# Mutating an antibody Fv against bacterial thioredoxin

The target was a bacterial thioredoxin, a small protein that reduces disulfides.

Target sequence: MPASDTPLDVNATDFDDIIQQASVPVLVDFWASWCGPCQAAAPEVAKLAKSNAGKALVLKVNTEQQQALAARYGVRSIPFFAVFKNGQIHWQQAGLMSAAQLNQALHS

Starting Fv: VH: EVTLKESGPALVKPTQTLTLTCTFSGFSLSDPEVAVGWIRQPPGKALEWLANIYWIDEKLYNPSLKNRLTISKDTSKNQVVLTMTNMDPVDTATYYCARLYDLILDVWGQGTMVTVSS VL: DIQMTQSPSSLSASVGDRVTITCLASEDIIGMLAWYQQKPGKAPKLLIYAADDLESGVPSRFSGSGSGTDYTLTISSLQPEDFATYYCQQYYSSSRTFGGGTKVEIK

Modelled complex:
Amino acid sequence: MPASDTPLDVNATDFDDIIQQASVPVLVDFWASWCGPCQAAAPEVAKLAKSNAGKALVLKVNTEQQQALAARYGVRSIPFFAVFKNGQIHWQQAGLMSAAQLNQALHS
Amino acid sequence: EVTLKESGPALVKPTQTLTLTCTFSGFSLSDPEVAVGWIRQPPGKALEWLANIYWIDEKLYNPSLKNRLTISKDTSKNQVVLTMTNMDPVDTATYYCARLYDLILDVWGQGTMVTVSS
Amino acid sequence: DIQMTQSPSSLSASVGDRVTITCLASEDIIGMLAWYQQKPGKAPKLLIYAADDLESGVPSRFSGSGSGTDYTLTISSLQPEDFATYYCQQYYSSSRTFGGGTKVEIK
């Protein structure tokens, strides 16, 4: 899997491929551009990606563009965060989170 | 205790600009995840959302009214101001301000009735 | 804009009745829906958010359900203080539209 030090914006096809193939934990940020708390979360998500380059992947899913994907994971509030390990959801939480909180979830 | 109170003119003439002030206590627009929104309700009719302003100064407007609305905040005074241009008798309504927490309107002001008439 | 259609527009019920109000969204809103209660001359009060989460201090006789485009507010045993108008609101899109309201009256 390619290492990245920035969050990756993904569609449903790329999301599925990454989740199934990743050998590292994957944090997913479900967001929308109109969402004020999502805007506040963006720099924290960027910090998380940078500090975990090569150790984890960080994905961003725009809920207005990926409605079916958001529905599949029961996203009913944004920002919504999920951690995947070995292709399966390991942890999830709605609401604004700091990079430190997300890092703890990523490595739990 | 979180409270919000609307203030402004009770009567506005057609074509004039309405300015409403929301003064609140029990929270600050420096608090994360907080916003203040404006909603109106014509007599006997349904609620209509107008605008929101978030603590990070992100603003959203009802698309059908976007060209007529301006929202701003003064965090030090715990105030949010809504301006609506080119008022018309159909804009007669009770205007509410409300707090948004986590995207949801959880505490509302008592509302202020604004009549648009010559 | 996402249109929110509430039904019925009004209903009459007796104390103790089970009341069901529906809200239909013009597109999938993924459960980003709130319910409000409004009594005459008063501001709306939040009851339910995220389709089925009860706001703190709201009696447990109120419940929400639904997904996709179809949502329901249920009052399991109507009390005298529940006679009011109820509104749904989607907050999935920036338009943040309300339903037309359902007036619950005493029979």
């Amino acid at each position: 899997m390619p290492a990245s030090d920035t969050p990756l914006d993904v569609n449903a096809t790329d999301f599925d491929d990454i989740i199934q193939q990743a050998s590292v934990p994957v944090l997913v940020d479900f967001w929308a551009s109109w969402c004020g708390p999502c805007q506040a979360a963006a720099p924290e998500v960027a910090k998380l990606a940078k500090s975990n380059a090569g150790k984890a992947l960080v994905l961003k899913v725009n809920t207005e563009q990926q409605q079916a994907l958001a529905a599949r994971y029961g996203v009913r509030s944004i920002p919504f965060f999920a951690v995947f390990k070995n292709g399966q959801i390991h942890w999830q939480q709605a609401g604004l989170m700091s990079a430190a909180q997300l890092n703890q979830a990523l490595h739990s | 205790e979180v409270t919000l109170k609307e203030s402004g003119p009770a009567l506005v003439k057609p074509t004039q600009t309405l300015t409403l002030t929301c003064t609140f206590s029990g929270f600050s627009l420096s608090d994360p995840e907080v916003a203040v929104g404006w909603i109106r309700q014509p007599p006997g009719k349904a609620l209509e959302w107008l605008a929101n302003i978030y603590w990070i100064d992100e603003k959203l407007y009802n698309p059908s009214l976007k060209n007529r609305l301006t929202i701003s905040k003064d965090t030090s005074k715990n105030q949010v101001v809504l301006t609506m241009t080119n008022m018309d008798p159909v804009d007669t309504a009770t205007y509410y301000c409300a707090r948004l927490y986590d995207l949801i309107l959880d505490v509302w002001g008592q509302g202020t009735m604004v009549t648009v008439s010559s | 804009d996402i249109q929110m259609t509430q039904s019925p527009s009004s209903l009459s019920a007796s104390v103790g009745d089970r009341v069901t109000i529906t809200c239909l969204a013009s597109e999938d809103i993924i459960g980003m829906l709130a319910w409000y209660q409004q009594k005459p001359g008063k501001a709306p009060k939040l009851l339910i958010y995220a389709a089925d989460d009860l706001e703190s201090g709201v009696p447990s006789r109120f419940s929400g359900s639904g997904s996709g485009t179809d949502y329901t507010l249920t009052i399991s045993s109507l009390q005298p203080e529940d006679f009011a108008t109820y509104y749904c609101q989607q907050y999935y899109s920036s338009s943040r539209t309300f339903g037309g309201g359902t007036k619950v009256e005493i029979k």

The site centered on target Trp34, Cys35, Gly36 and Pro37, extending to Gln39, Ala40, Leu96 and parts of the stretch from Thr63 to Ile78. Below, binder residues are marked VH or VL, and unmarked residues belong to the target. Numbering runs sequentially along each chain rather than following an antibody scheme. All structures and binding changes were computed, not measured in the lab.

## VL tyrosine 91 to glycine and serine 94 to threonine

VL Tyr91 grazed Trp34 and Arg76, while VL Ser94 rested against Trp34. The double mutant was predicted to bind far worse than the start and was dropped. It gave no reliable pose, and neither mutation could be blamed individually.

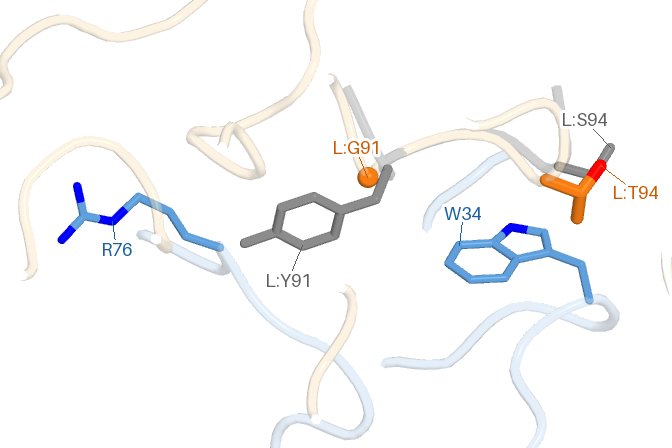
VL tyrosine 91 to glycine and serine 94 to threonine are overlaid on the earlier pose, with old side chains gray, new ones orange, and target Trp34 and Arg76 blue. Throughout, dashed lines are the polar contacts of just the one model drawn; the discussion ignores those that don't recur across predictions.

## VH tyrosine 54 to phenylalanine

VH Tyr54, in CDR-H2, lay against Gly36 and Pro37. Removing its hydroxyl brought a predicted gain, and this became the working design. Phenylalanine kept both contacts, suggesting that a plain ring better suited this nonpolar patch.

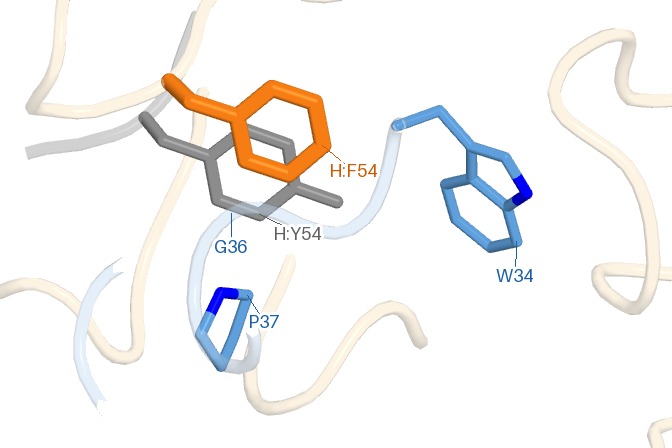
VH tyrosine 54 to phenylalanine is shown with Trp34, Gly36 and Pro37.

## VH glutamate 58 to lysine

VH Glu58 touched Trp34 and hydrogen-bonded to Gln39. Reversing its charge left predicted binding about the same, so the working design stood. Lysine retained only the Trp34 contact, and VL Tyr92 lost a hydrogen bond to Gln67. Those bonds may have been worth little, or their loss was offset.

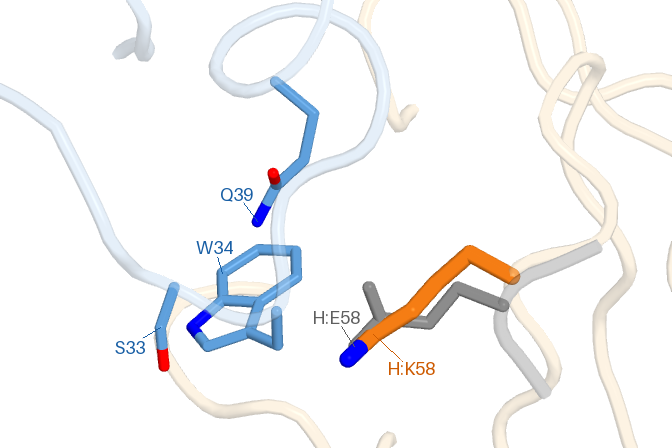
VH glutamate 58 to lysine is shown with Ser33, Trp34 and Gln39.

## VH aspartate 102 to phenylalanine and VL serine 93 to tyrosine

VH Asp102 had no consistent target contact, and VL Ser93 only brushed Trp34 and Glu64. The predicted effect was neutral, and neither mutation was kept. VH Phe102 reached Pro37, Pro79, Gly95 and Leu96, and VL Tyr93 met Glu64. However, VH Glu33 lost Leu96, VH Leu103 lost Pro37 and VL Tyr92 lost Glu64, so the new rings apparently traded one set of contacts for another.

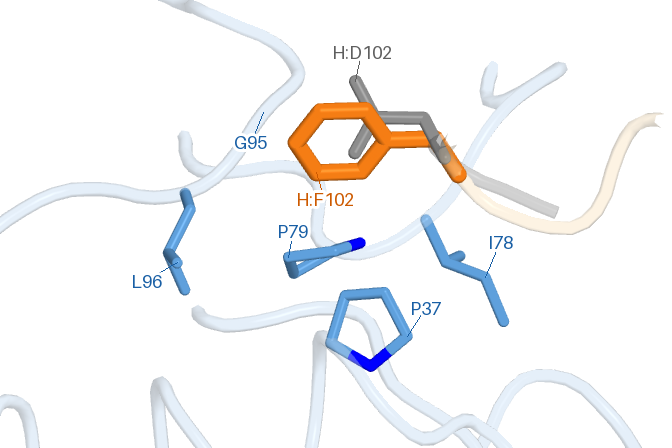
VH aspartate 102 to phenylalanine is shown with Pro37, Ile78, Pro79, Gly95 and Leu96.

## VL aspartate 52 to glutamate

VL Asp52, in CDR-L2, formed a salt bridge with Arg76. The longer acid was expected to make little difference and was not adopted. It preserved the bridge and added packing against Arg76, suggesting that charge mattered more than reach.

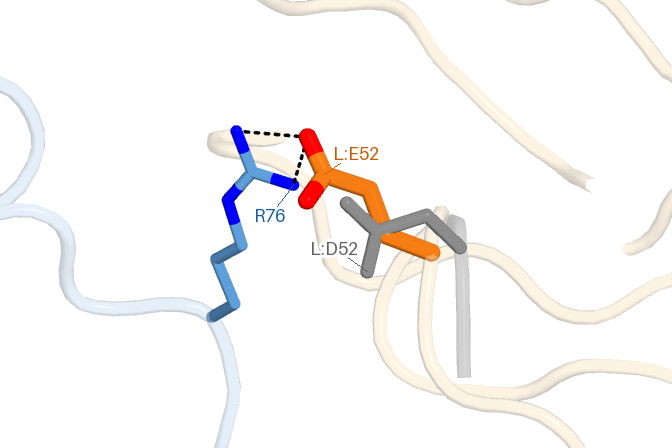
VL aspartate 52 to glutamate is shown beside Arg76.

## VL glutamate 27 to histidine

VL Glu27, in CDR-L1, made only glancing contact with Gln67. Histidine caused a large predicted loss and was discarded. No dependable pose emerged, and the faint original contact did not explain the size of the effect.

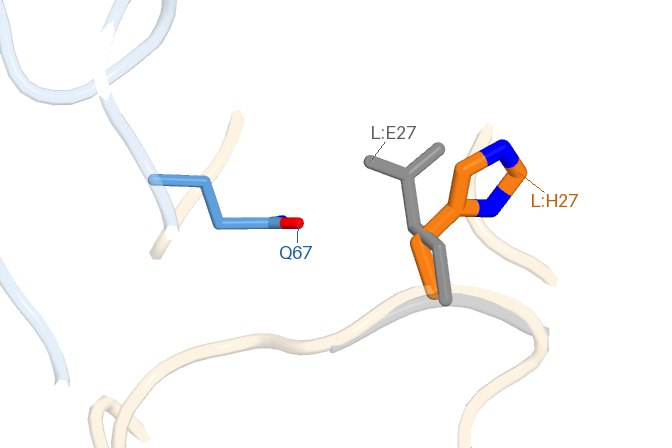
VL glutamate 27 to histidine is overlaid on the earlier pose beside Gln67.

## VL serine 93 to methionine

VL Ser93, in CDR-L3, sat just within reach of Trp34 and Glu64. With methionine there, the design was predicted to bind much more weakly, so serine stayed. The complex could not be modelled confidently, leaving the cause unclear.

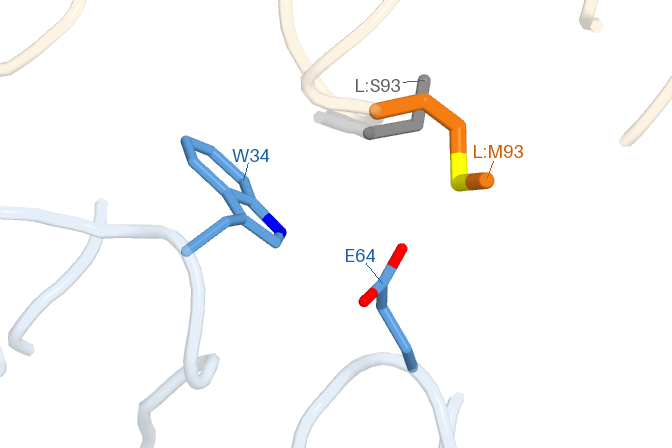
VL serine 93 to methionine is overlaid on the earlier pose near Trp34 and Glu64.

## VL serine 93 to phenylalanine

The same serine, at the fringe of Trp34 and Glu64, was next replaced by a ring. The predicted effect was strongly negative, and the mutation was dropped. Phenylalanine merely grazed Gln67, while VL Tyr92 lost its Glu64 contact and its hydrogen bond to Gln67. Disturbing that neighbor may have contributed, but bulk alone was an incomplete explanation, since tyrosine had been tolerated here alongside VH Phe102.

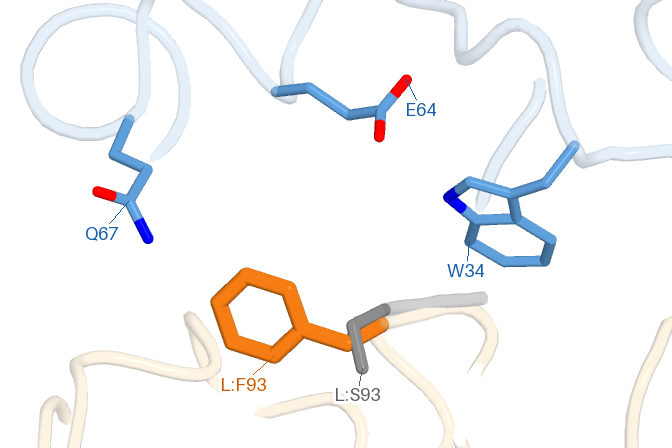
VL serine 93 to phenylalanine is shown with Trp34, Glu64 and Gln67.

## VH tryptophan 55 to leucine

VH Trp55 leaned on Ala40 in the working design. The leucine design was predicted to bind about equally well and was not carried forward. Leucine made no lasting target contact, which suggested that the large ring contributed little at this stage.

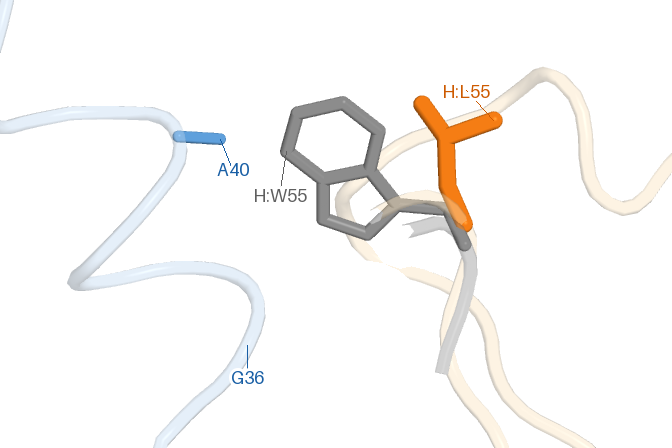
VH tryptophan 55 to leucine is shown with Gly36 and Ala40.

## VL arginine 96 to lysine

VL Arg96, in CDR-L3, lightly touched Trp34. The lysine version was predicted to bind better and became the working design. Its contact with Trp34 was just as marginal and did not explain the gain, though a slimmer cation may have fitted more easily.

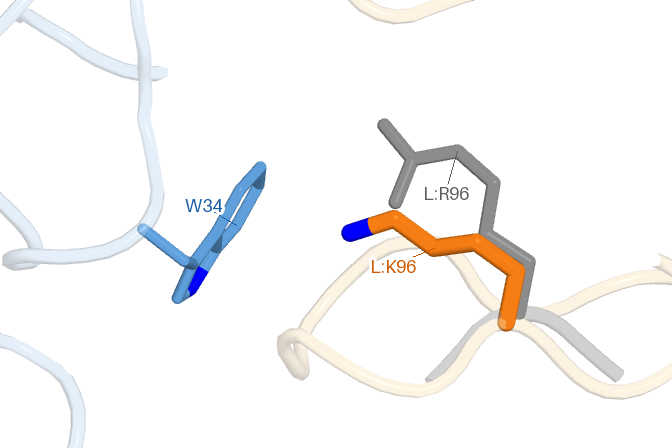
VL arginine 96 to lysine is shown beside Trp34.

## VH glutamate 58 to lysine, with VL Lys96 present

VH Glu58 now lay against Gln39 and hydrogen-bonded to it. This time lysine was expected to help, and it joined the working design. It contacted Trp34 instead, while VL Asp28 gained packing against Gln67 and VL Met32 against Trp34. Because the same mutation had been neutral earlier, its benefit appeared to depend on VL Lys96, perhaps through a shared adjustment around Trp34.

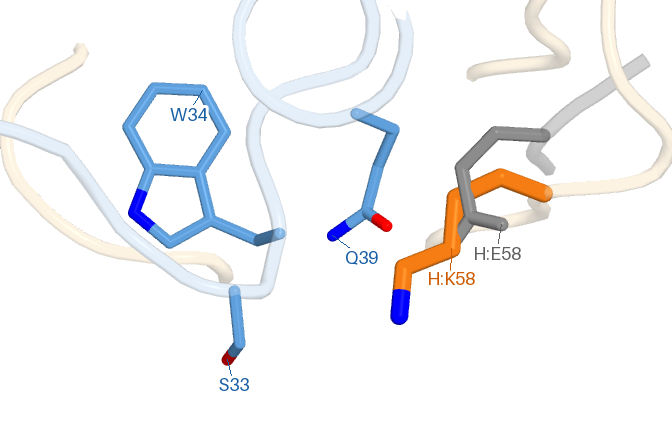
VH glutamate 58 to lysine is shown with Ser33, Trp34 and Gln39.

## VL tyrosine 92 to asparagine

VL Tyr92 spanned Thr63, Glu64 and Gln67. It hydrogen-bonded to Gln67 and the Thr63 backbone, and through its own backbone to Trp34. Asparagine was expected to hurt badly and was rejected. It only skimmed Trp34 and Gln67, probably being too short to cover the ring's footprint.

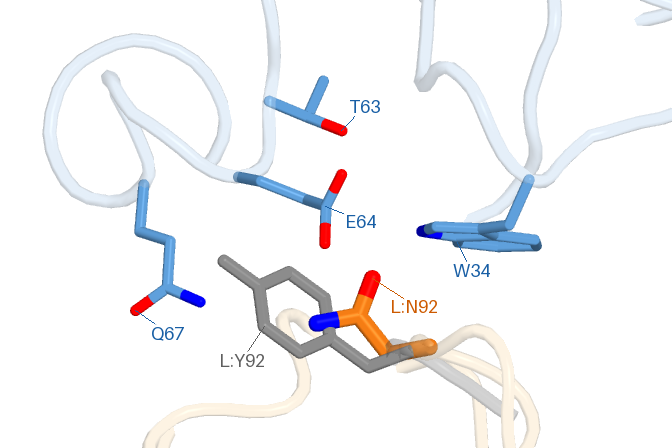
VL tyrosine 92 to asparagine is shown with Trp34, Thr63, Glu64 and Gln67.

## VL aspartate 53 to asparagine

VL Asp53, in CDR-L2, scarcely reached Arg76. Neutralizing it produced a large predicted loss, so aspartate remained. Asparagine had no persistent target contact. The acid may have attracted Arg76 at a distance, as charges can without close packing.

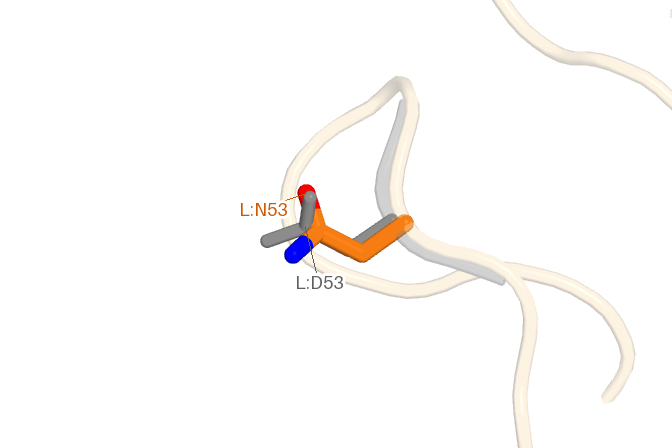
VL aspartate 53 to asparagine is shown with the old binder overlaid on the new pose.

## VL serine 94 to tryptophan

VL Ser94 sat directly against Trp34. The tryptophan design was predicted to bind far worse and was set aside. It yielded no trustworthy pose. Crowding was plausible and would fit the earlier threonine result, although that design carried a second mutation.

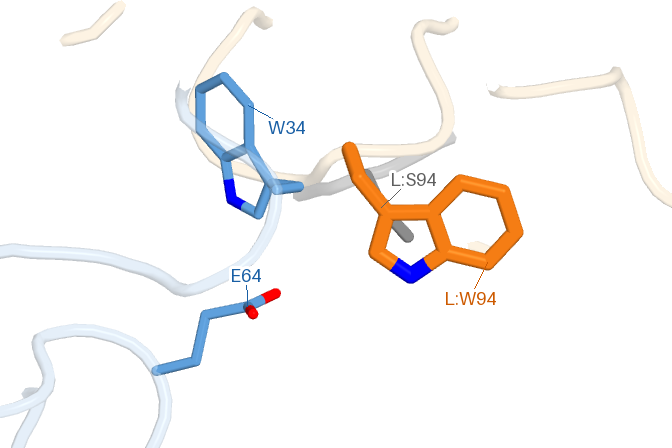
VL serine 94 to tryptophan is overlaid on the earlier pose near Trp34 and Glu64.

## VH proline 32 to tyrosine

VH Pro32, in CDR-H1, nestled against Ala40 and Leu96. The predicted effect of tyrosine was sharply negative, and proline was retained. Without a credible pose the reason was uncertain, but the compact, rigid proline may have both shaped the loop and fitted this nonpolar patch.

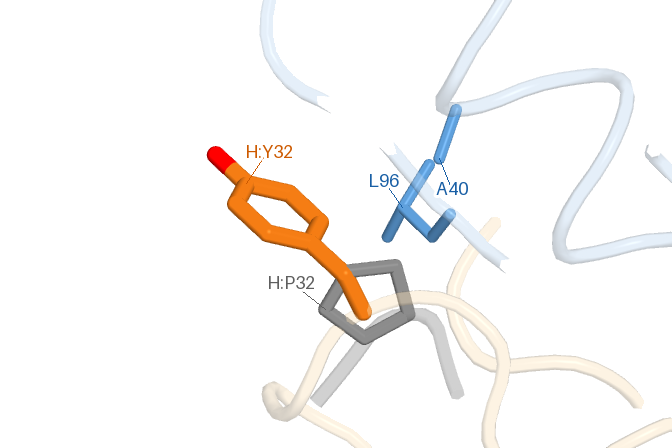
VH proline 32 to tyrosine is overlaid on the earlier pose near Ala40 and Leu96.

## VH aspartate 102 to arginine and VL tyrosine 92 to phenylalanine

VH Asp102 still lacked a stable target partner, whereas VL Tyr92 held its network with Trp34, Thr63, Glu64 and Gln67. The double mutant was predicted to bind more tightly and became the working design. VH Arg102 also made no consistent contact. VL Phe92 kept the packing and the backbone bond to Trp34 but gave up the other two hydrogen bonds, and VL Met32 lost its Trp34 contact. The hydroxyl thus seemed dispensable, though neither mutation could be credited alone.

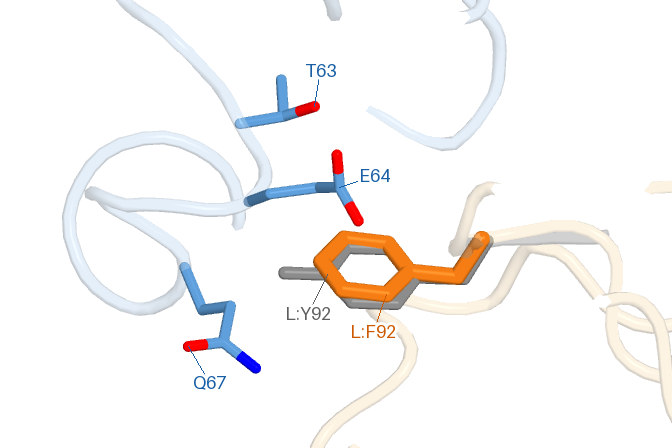
VL tyrosine 92 to phenylalanine is shown with Thr63, Glu64 and Gln67.

## VH leucine 103 to serine

VH Leu103, in CDR-H3, was tucked among Trp34, Cys35, Pro37 and Ile78. Serine brought a large predicted loss and was not kept. It touched only Trp34. VH Phe54 also lost Pro37, and the hydrogen bonds from VH Trp55 to the Gly36 backbone and from VL Glu27 to Gln67 disappeared. Leucine probably served as a hydrophobic anchor that steadied the surrounding loops.

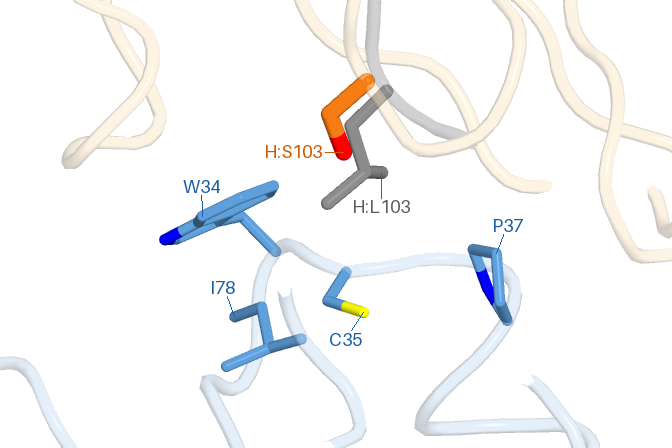
VH leucine 103 to serine is shown with Trp34, Cys35, Pro37 and Ile78.

## The final design and what the target favored

The best design carried VH Phe54, VH Lys58, VH Arg102, VL Phe92 and VL Lys96. It was predicted to bind far better than the start, with a confidently modelled interface.

Final Fv: VH: EVTLKESGPALVKPTQTLTLTCTFSGFSLSDPEVAVGWIRQPPGKALEWLANIFWIDKKLYNPSLKNRLTISKDTSKNQVVLTMTNMDPVDTATYYCARLYRLILDVWGQGTMVTVSS VL: DIQMTQSPSSLSASVGDRVTITCLASEDIIGMLAWYQQKPGKAPKLLIYAADDLESGVPSRFSGSGSGTDYTLTISSLQPEDFATYYCQQYFSSSKTFGGGTKVEIK

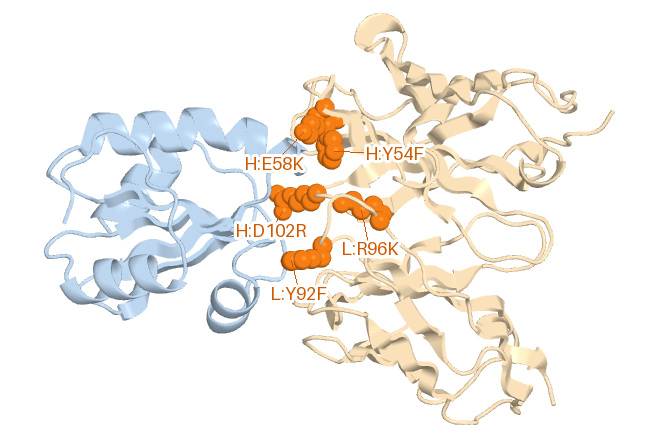
The final complex is shown with the target pale blue, the binder pale orange and the mutated side chains as orange spheres.

The predictions favored nonpolar cover from Trp34 to Pro37, supplied by leucine at VH 103 and phenylalanine at VH 54, together with an aromatic ring at VL 92 across Thr63, Glu64 and Gln67. Beside Trp34, they favored a small serine at VL 94, lysine at VL 96 and, once that was present, lysine at VH 58. Near Arg76, either acid served at VL 52, and aspartate was preferred to its amide at VL 53.

They disfavored small polar replacements at VH 103 or VL 92, large rings at VH 32 or VL 94, and methionine or phenylalanine at VL 93. Extra contacts brought no predicted gain when others were lost in exchange, and even lightly contacting acids, VL Glu27 and VL Asp53, were predicted to be costly to replace.